Target, essential protein Yae1 N-terminal domain-containing protein from Enterobacterales (possibly one domain of it): MTIAQRLEHKARQEGYQEGLQEGRQEGLQEGRQEGRQEGRQEGRQEGRQEGSQEATLKIAHALLNSGIDRETVMKTTGLSQNKLEQILH

Starting design, a 64-residue minibinder: MSPKERQRQIRKLRRIAEETGNGAVKAGFLAADAGKLSDDTLTEILSEAEVILADKIEADAENN

Co-folded model of the target and the binder:
């Protein structure tokens, strides 16, 4: 096995591990697009998702109160305009 | 807080953003680095970023 083959094998292994982690994180975020509880996913995932999503919302709120532009906050957090208006109120 | 402590918190916030991939944490880092956040706001954002990091660590453990 050449050095190049070893690097390619290692890169594929790392891509597999990152793909698993990103897939899980993206699944959590996409569940929020469908609604916080619409998937329900048997409760376990619900509790973890709400903790992380609540923290994300609190960060977004603090940024908006500090005068950070809404477009930057929306793009980085993935929150809709309506959700940001709800946070500000 | 002291300028050195503020810098330490900003660096920690950056590392959490990198480890979690969370856009809100990254936005918090960028705002803090630009000098747009009060000390209280920076501390609050870092506290919430630590919650997000803990959730990511737990989620990663479930995938393994």
């Amino acid at each position: 096995m050449t050095i190049a083959q070893r690097l390619e094998h290692k890169a594929r292994q790392e891509g597999y591990q990152e793909g698993l982690q990103e897939g899980r994180q993206e699944g959590l975020q996409e569940g929020r697009q469908e609604g916080r509880q619409e998937g329900r996913q048997e409760g376990r995932q619900e509790g973890r998702q709400e903790g992380s999503q609540e923290a994300t919302l609190k960060i977004a709120h603090a940024l908006l109160n500090s005068g950070i532009d809404r477009e930057t906050v929306m793009k980085t957090t993935g929150l809709s305009q309506n959700k940001l208006e709800q946070i500000l109120h | 807080m002291s300028p050195k402590e503020r810098q330490r918190q900003i660096r920690k916030l950056r590392r959490i953003a990198e480890e979690t991939g969370n856009g809100a944490v990254k936005a918090g880092f960028l705002a803090a680095d630009a000098g747009k956040l009060s000390d209280d706001t920076l501390t609050e954002i870092l506290s919430e970023a630590e919650v997000i990091l803990a959730d990511k660590i737990e989620a990663d453990a479930e995938n393994n």

The site runs along a target helix from about Arg44 to Leu63, continues through a loop at Ile68, and reaches Thr76 and Thr77 on the next helix. The binder starts with helix 3 along the first stretch and helix 2 against target Thr56, Ile59, Ile68, Thr76 and Thr77.

All structures and binding outcomes here come from computation, not experiment. Each mutant is made from and compared with the parent, the best design so far, and every change is in the binder.

## Mutant 1

With p.Asp55Lys and p.Asn63Ser, predicted binding is essentially unchanged. In helix 3, the new lysine still lies against target Arg48 but leaves target Ser52, while binder position 63 makes no stable contact either way. The binder shifts, and its Glu48 loses a salt bridge to target Lys58. The starting design remains the parent.

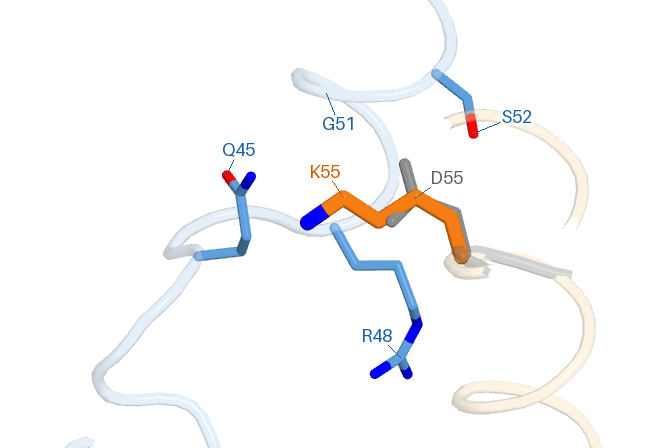
Here p.Asp55Lys is shown with the old binder laid onto the new pose, the old side chain gray, the new one orange, and target Gln45, Arg48, Gly51 and Ser52 blue. In every panel, a dashed line is a polar contact in that particular model; only those that persist from model to model count as bonds in the text.

## Mutant 2

The mutant carrying p.Gly28Phe, p.Lys56Gln, p.Ala59Ser and p.Glu62Trp ranks worse. It cannot be placed reliably, so explanations rest on the parent. Tryptophan cannot replace the salt bridges from binder Glu62 to target Arg44 and Arg48, and phenylalanine may crowd the spot where binder Gly28 grazes target Leu63.

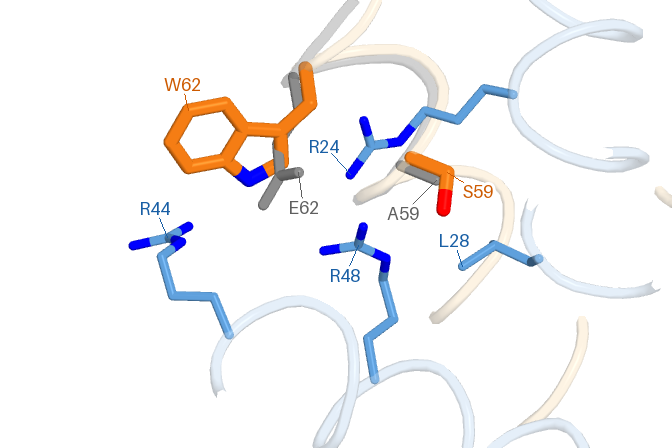
The changes p.Glu62Trp and p.Ala59Ser are laid onto the parent's pose, with target Arg24, Leu28, Arg44 and Arg48.

## Mutant 3

Combining p.Ala24Arg, p.Ala27Phe, p.Ile45Val and p.Glu62Asn is computed to be highly unfavorable. No dependable pose emerges. In the parent, binder Ala24 fits against target Thr56, Ile59 and Thr77, and binder Ala27 against target Thr76, so large replacements probably hold helix 2 away. The mutant also shortens a central hydrophobic side chain and removes the charge at binder position 62.

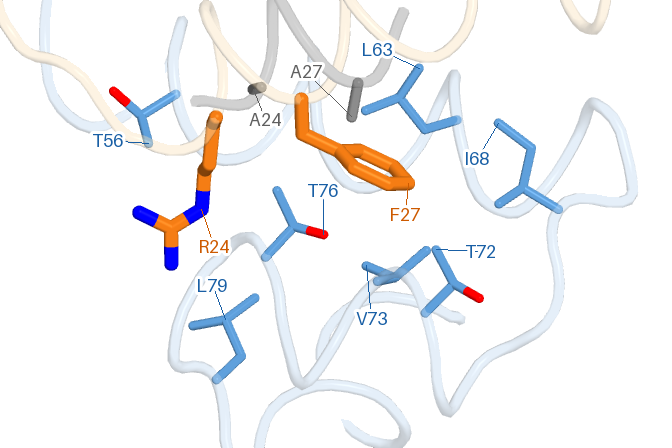
The changes p.Ala24Arg and p.Ala27Phe appear with target Thr56, Leu63, Ile68 and Thr76.

## Mutant 4

With p.Asn22Arg and p.Asp55Phe, predicted binding is improved. Binder position 22 trades a hydrogen bond to target Thr56 for light contact with that residue and target Ser52, and binder Ala24 also leaves the threonine. The phenylalanine rests on target Arg48 and Gly51, where the glycine's lack of a side chain plausibly makes room for a ring. Neither change can be credited alone, and both pass into the new parent.

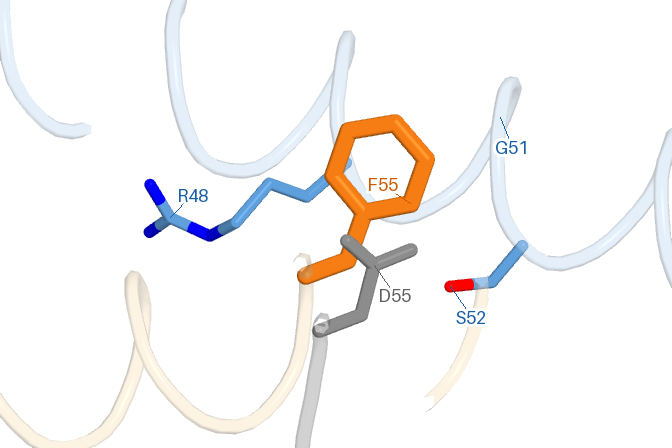
The change p.Asp55Phe is drawn beside target Arg48, Gly51 and Ser52.

## Mutant 5

The pair p.Asp33His and p.Glu48Asp ranks worse. The histidine only brushes target Ile68 and Thr72, and the shorter acid keeps the same neighbors, target Ala55, Lys58 and Ile59. Elsewhere, binder Ala24 loses target Ile59 and Thr77, along with its backbone hydrogen bond to target Thr76. That loosening of helix 2 may be the cost.

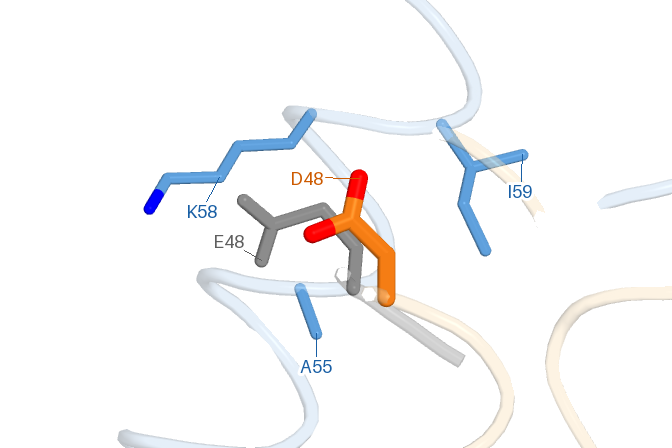
The change p.Glu48Asp sits among target Ala55, Lys58 and Ile59.

## Mutant 6

Under p.Arg22Glu, p.Ala24Val, p.Glu44Lys and p.Phe55Val, predicted binding is reduced. Binder Val24 keeps the alanine's contacts and adds target Thr56, but binder Glu22 has no lasting partner. Binder Val55 covers target Arg48 and Ser52 instead of Arg48 and Gly51. The new lysine also brings a positive charge near target Lys58, which may contribute.

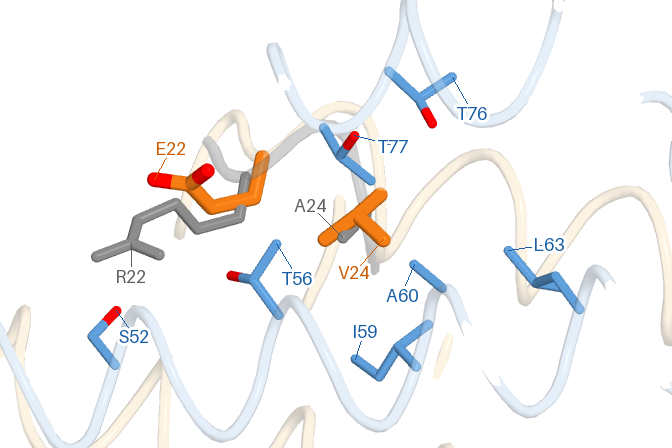
The changes p.Ala24Val and p.Arg22Glu are shown with target Ser52, Thr56, Ile59, Thr76 and Thr77.

## Mutant 7

Together, p.Ala31Thr, p.Glu44Arg, p.Ala49Met and p.Asn63Asp rank far worse. The model finds no convincing placement. In the parent, binder Ala31 rests on target Ile68 and binder Ala49 skims target Ile59, so added bulk at either could disturb the fit.

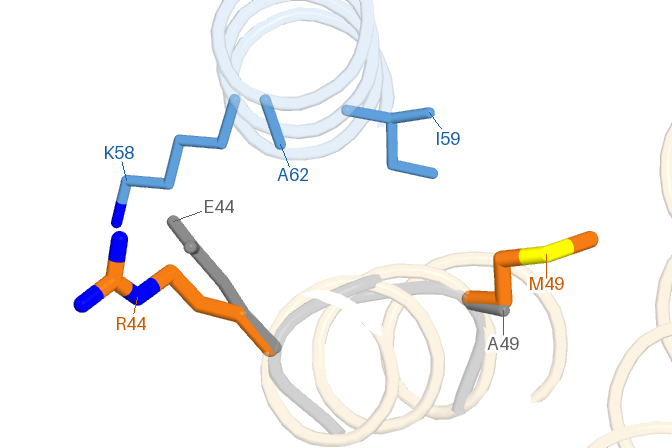
The changes p.Ala49Met and p.Glu44Arg are laid onto the parent's pose near target Lys58, Ile59 and Ala62.

## Mutant 8

The set p.Leu37Ala, p.Glu48Phe, p.Phe55Ala and p.Asn63Leu is computed to be unfavorable. Binder Phe48 reaches no target residue beyond the glutamate's, and binder Ala55 keeps target Arg48 but loses Gly51. Target Leu63 loses both the light touch of binder loop residue 37 and its packing with binder Ile45. This thinner coverage may outweigh a new hydrogen bond from binder Arg22 to target Ser52.

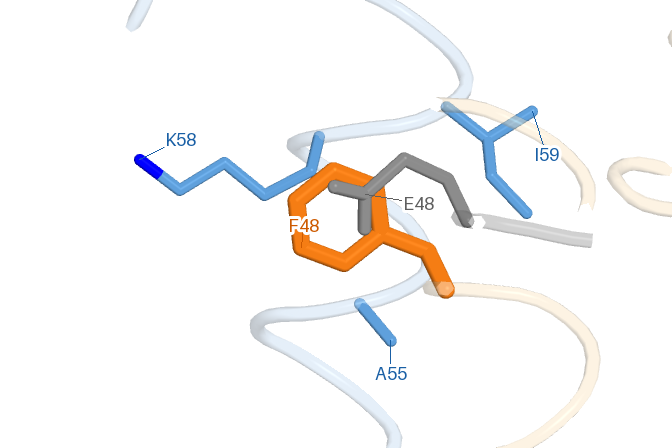
The change p.Glu48Phe is shown against target Ala55, Lys58 and Ile59.

## Mutant 9

Predicted binding is reduced by the combination of p.Val25Leu, p.Ala27Gly, p.Glu48Phe and p.Ala49Gly. The leucine sits more fully on target Ile59, but binder Gly27 retains only faint contact with target Thr76, and binder Val51 leaves target Ala55. Phenylalanine again finds no new partner. Glycine tends to destabilize helices, so placing it in both contacting helices may also hurt.

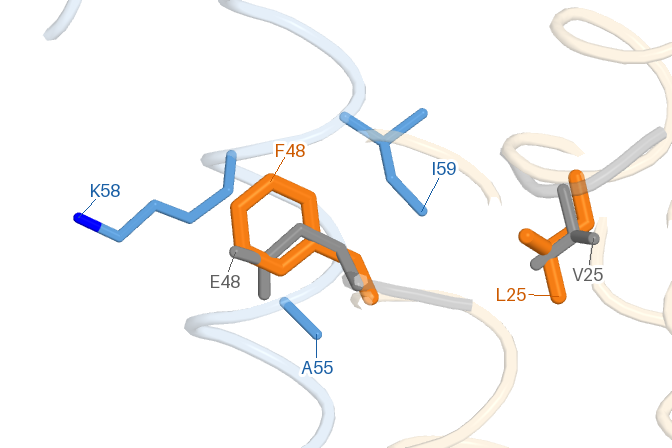
The changes p.Glu48Phe and p.Val25Leu appear beside target Ala55, Lys58 and Ile59.

## Mutant 10

With p.Ala24Phe, p.Gly28Ser, p.Glu44Ala and p.Ile52Met, the design ranks far worse. Its position on the target is uncertain. In the parent, binder residue 24 is close enough to hydrogen-bond backbone to backbone with target Thr76, which probably leaves little space for a ring. As in mutant 3, the accompanying changes prevent firm blame.

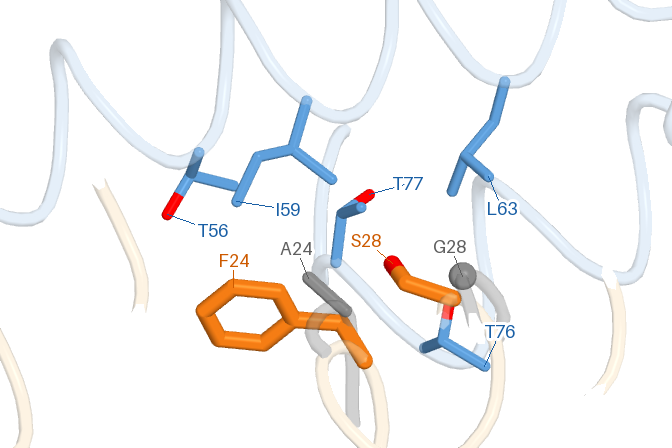
The changes p.Ala24Phe and p.Gly28Ser are drawn with target Thr56, Ile59, Leu63, Thr76 and Thr77.

## Mutant 11

Introducing p.Ala24Thr and p.Phe55Lys is computed to be unfavorable. The threonine preserves the alanine's contacts and adds target Thr56, though the binder shifts. The lysine merely skims target Arg48, Gly51 and Ser52. Since lysine roughly matches aspartate in mutant 1, losing the ring's packing seems a likelier explanation than charge alone.

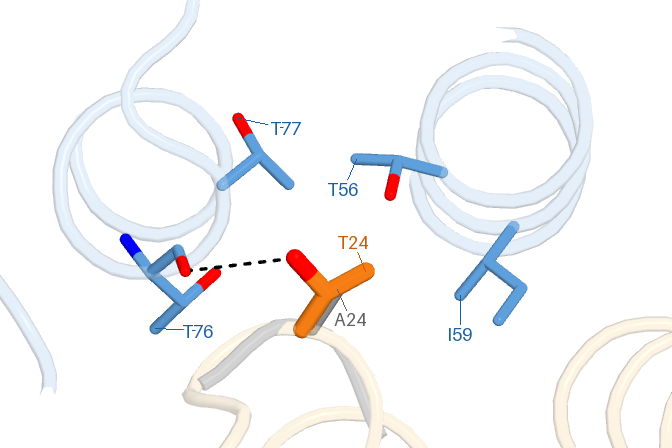
The change p.Ala24Thr is shown near target Thr56, Ile59, Thr76 and Thr77, with the old binder laid onto the new pose.

## Mutant 12

A mutant with p.Ala31Gly, p.Glu48Gln, p.Ile52Leu and p.Ala59Glu ranks worse. The glutamine keeps the glutamate's neighbors and the leucine adds target Ser52, but binder Glu59 only grazes target Arg48. Binder positions 31 and 36 let go of target Ile68, although binder Asp33 picks it up. Binder Ala24 and Ala27 lose packing too, suggesting a less settled helix 2.

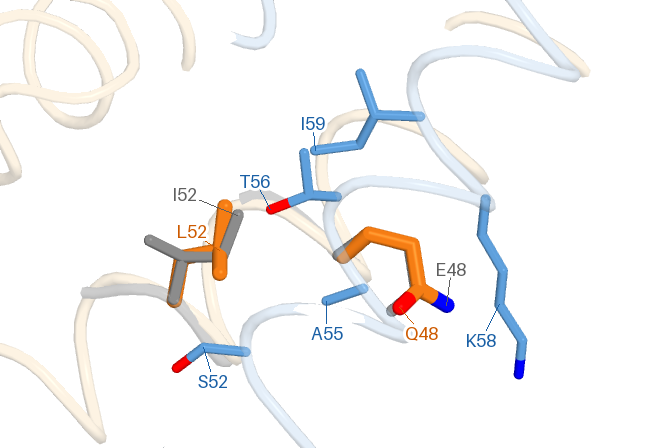
The changes p.Glu48Gln and p.Ile52Leu appear with target Ser52, Ala55, Lys58 and Ile59, the old binder laid onto the new pose.

## Mutant 13

For p.Lys36Arg with p.Glu58Trp, predicted binding is reduced. The arginine stays on target Ile68 and adds a hydrogen bond to the backbone of target Gly67. The tryptophan lies against target Arg48, which the glutamate hardly reaches, and binder Arg22 gains a hydrogen bond to target Ser52. These added contacts do not explain the outcome.

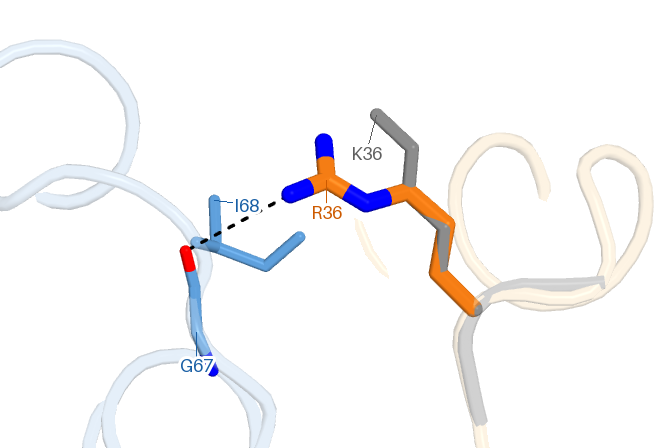
The change p.Lys36Arg is shown by target Gly67 and Ile68, with the old binder laid onto the new pose.

## Mutant 14

The combination p.Val25Ala, p.Lys26Met, p.Glu48Asp and p.Phe55Asn ranks better. Helix 2 now meets the target differently. Binder position 25 moves from the edge of target Ile59 onto Lys75 and Thr76, and binder Met26 and Arg22 join it on that threonine. Binder Phe29 gains target Leu63 and Ile68, while binder Ala24 gives up its contacts.

In helix 3, the aspartate keeps the glutamate's neighbors. The asparagine packs against target Arg48 and hydrogen-bonds to its backbone and to target Ser52, a good match for a small amide. Because p.Glu48Asp also occurs in the lower-ranked mutant 5, the gain probably depends on the other changes. All four carry forward as the new parent.

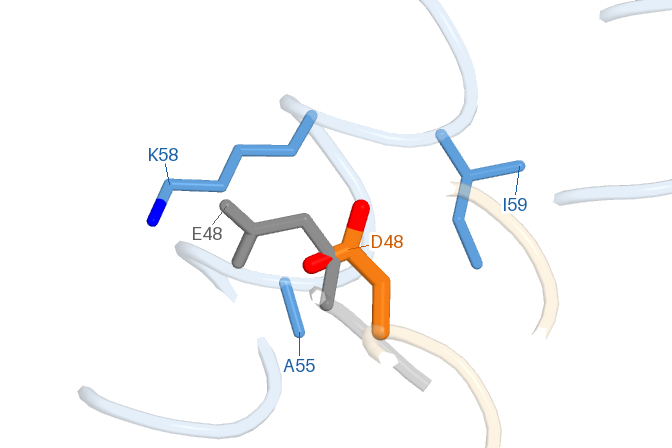
The change p.Glu48Asp is drawn with target Ala55, Lys58 and Ile59.

## Mutant 15

Predicted binding is greatly reduced with p.Phe29Tyr, p.Asp48Asn, p.Ile52Lys and p.Glu62Phe. Binder Phe29 sits among target Leu63, Ile68, Thr72 and Thr76, whereas tyrosine holds none of them, perhaps because its hydroxyl suits this largely nonpolar patch poorly. Helix 2 returns toward its earlier contacts, and binder position 62 loses its salt bridge to target Arg48. Hydrogen bonds from the new lysine to target Ser52 and Thr56 evidently do not compensate.

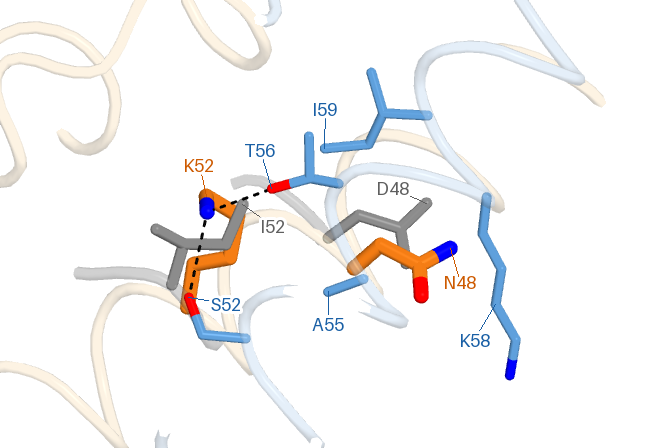
The changes p.Ile52Lys and p.Asp48Asn are shown with target Ser52, Ala55, Thr56, Lys58 and Ile59.

## Mutant 16

The changes p.Arg22Asn, p.Ala25Val, p.Asp48Glu and p.Asn55Asp, all restoring starting residues, rank far worse. Old interactions return, including the hydrogen bond from binder Asn22 to target Thr56 and the salt bridge from binder Glu48 to target Lys58. However, binder positions 22, 25 and 26 leave target Thr76, and binder Phe29 leaves target Leu63 and Ile68. Binder Asp55 also lacks the amide's hydrogen bond to the target Arg48 backbone. Binder Met26 is still present, so it appears unable to sustain the newer arrangement alone.

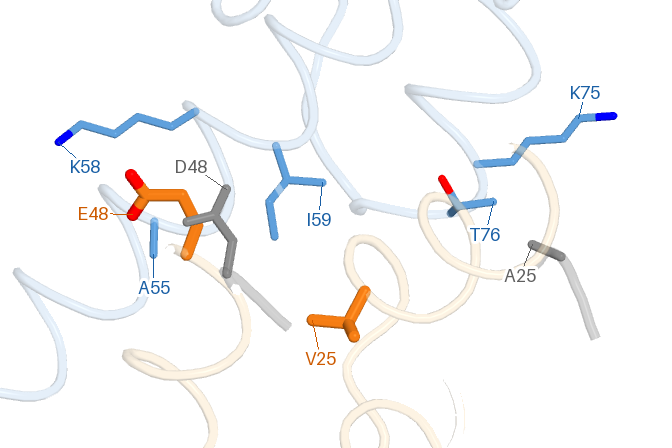
The changes p.Asp48Glu and p.Ala25Val appear with target Ala55, Lys58, Ile59, Lys75 and Thr76.

## Mutant 17

With p.Glu44Val and p.Asn63Gln, the mutant ranks about level with the parent. Binder position 44 loses only marginal contact with target Lys58 and Ala62, and binder position 63 has no regular partner before or after. Both seem peripheral, and the parent is kept.

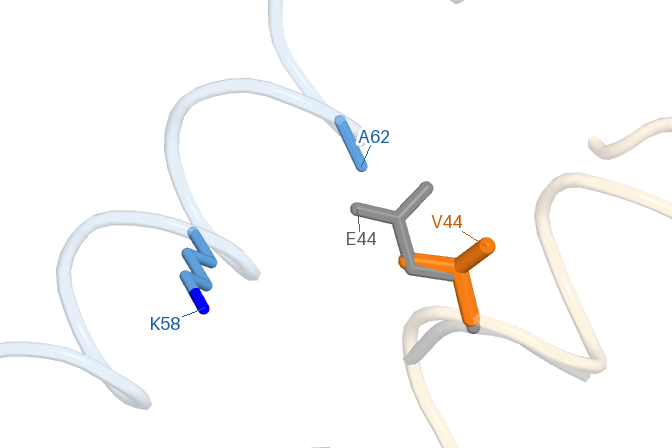
The change p.Glu44Val is shown near target Lys58 and Ala62.

## Mutant 18

The set p.Gln9Lys, p.Glu19Leu, p.Gly28Pro and p.Phe29Met is computed to be favorable. Only the methionine holds a stable contact, occupying the phenylalanine's place among target Leu63, Ile68, Thr72 and Thr76. Its flexible, nonpolar chain may fit the patch more closely, and binder Asp33 now reaches target Ile68. The proline and the two helix 1 changes could act through the binder's own shape, so credit stays shared. This mutant becomes the parent.

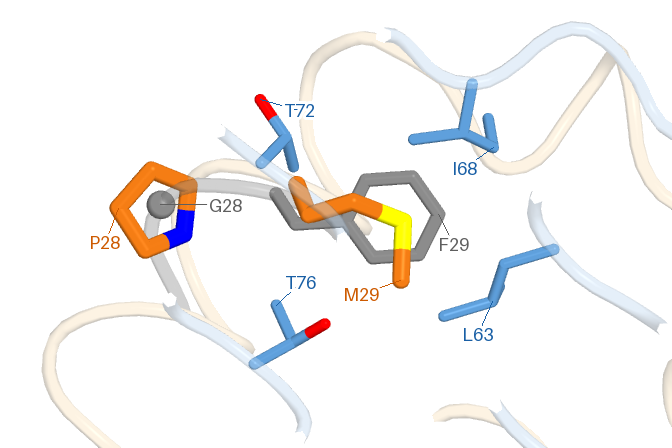
The changes p.Phe29Met and p.Gly28Pro are drawn with target Leu63, Ile68, Thr72 and Thr76.

## Mutant 19

Pairing p.Asp48Ala with p.Asn55Phe ranks worse. The alanine keeps target Ala55 and Ile59 but no longer reaches target Lys58. The phenylalanine covers target Arg48, Gly51 and Ser52 but cannot make the asparagine's hydrogen bonds. A ring here accompanies a gain over aspartate in mutant 4, so the amide may simply suit the spot better, or the lost acid may be responsible.

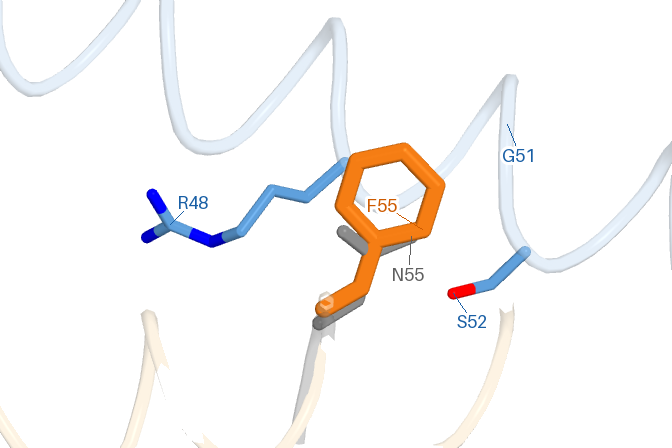
The change p.Asn55Phe is shown beside target Arg48, Gly51 and Ser52.

## The resulting design

Mutant 18 is the best overall, ranking far better than the start with a confidently predicted interface. It accumulates the changes of mutants 4, 14 and 18.

Final sequence: MSPKERQRKIRKLRRIAELTGRGAAMAPMLAADAGKLSDDTLTEILSDAEVILANKIEADAENN

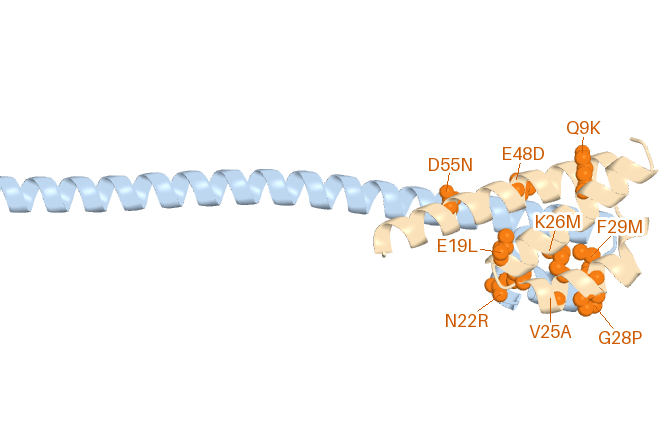
The whole final complex has the target in pale blue, the binder in pale orange, and side chains that differ from the start as orange spheres.

## What the target wants

The predictions favor a helix 2 that covers the patch around target Thr76. That takes a flexible nonpolar side chain at binder position 29, with methionine reaching target Leu63, Ile68, Thr72 and Thr76. A small Ala25 and long Arg22 and Met26 on the binder surround the same threonine, while binder Asp33 and Lys36 flank target Ile68.

Along helix 3, the predictions favor hydrophobic binder residues, with Ile45 on target Ile59, Ala62 and Leu63, and Val51 and Ile52 on target Ala55. They also favor a short acid at binder position 48 near target Lys58, an amide at binder position 55 for target Ser52 and the Arg48 backbone, and binder Glu62 to pair with that arginine's charge.

Lower-ranked mutants suggest avoiding tyrosine at binder position 29, phenylalanine at 48 and loss of the acid at 62. In the earlier helix 2 arrangement, they also argue against bulk at binder position 24 and glycine at 27 or 31. Each of these comes with other changes, so the preferences are inferences, and an added hydrogen bond or salt bridge does not by itself ensure better predicted binding.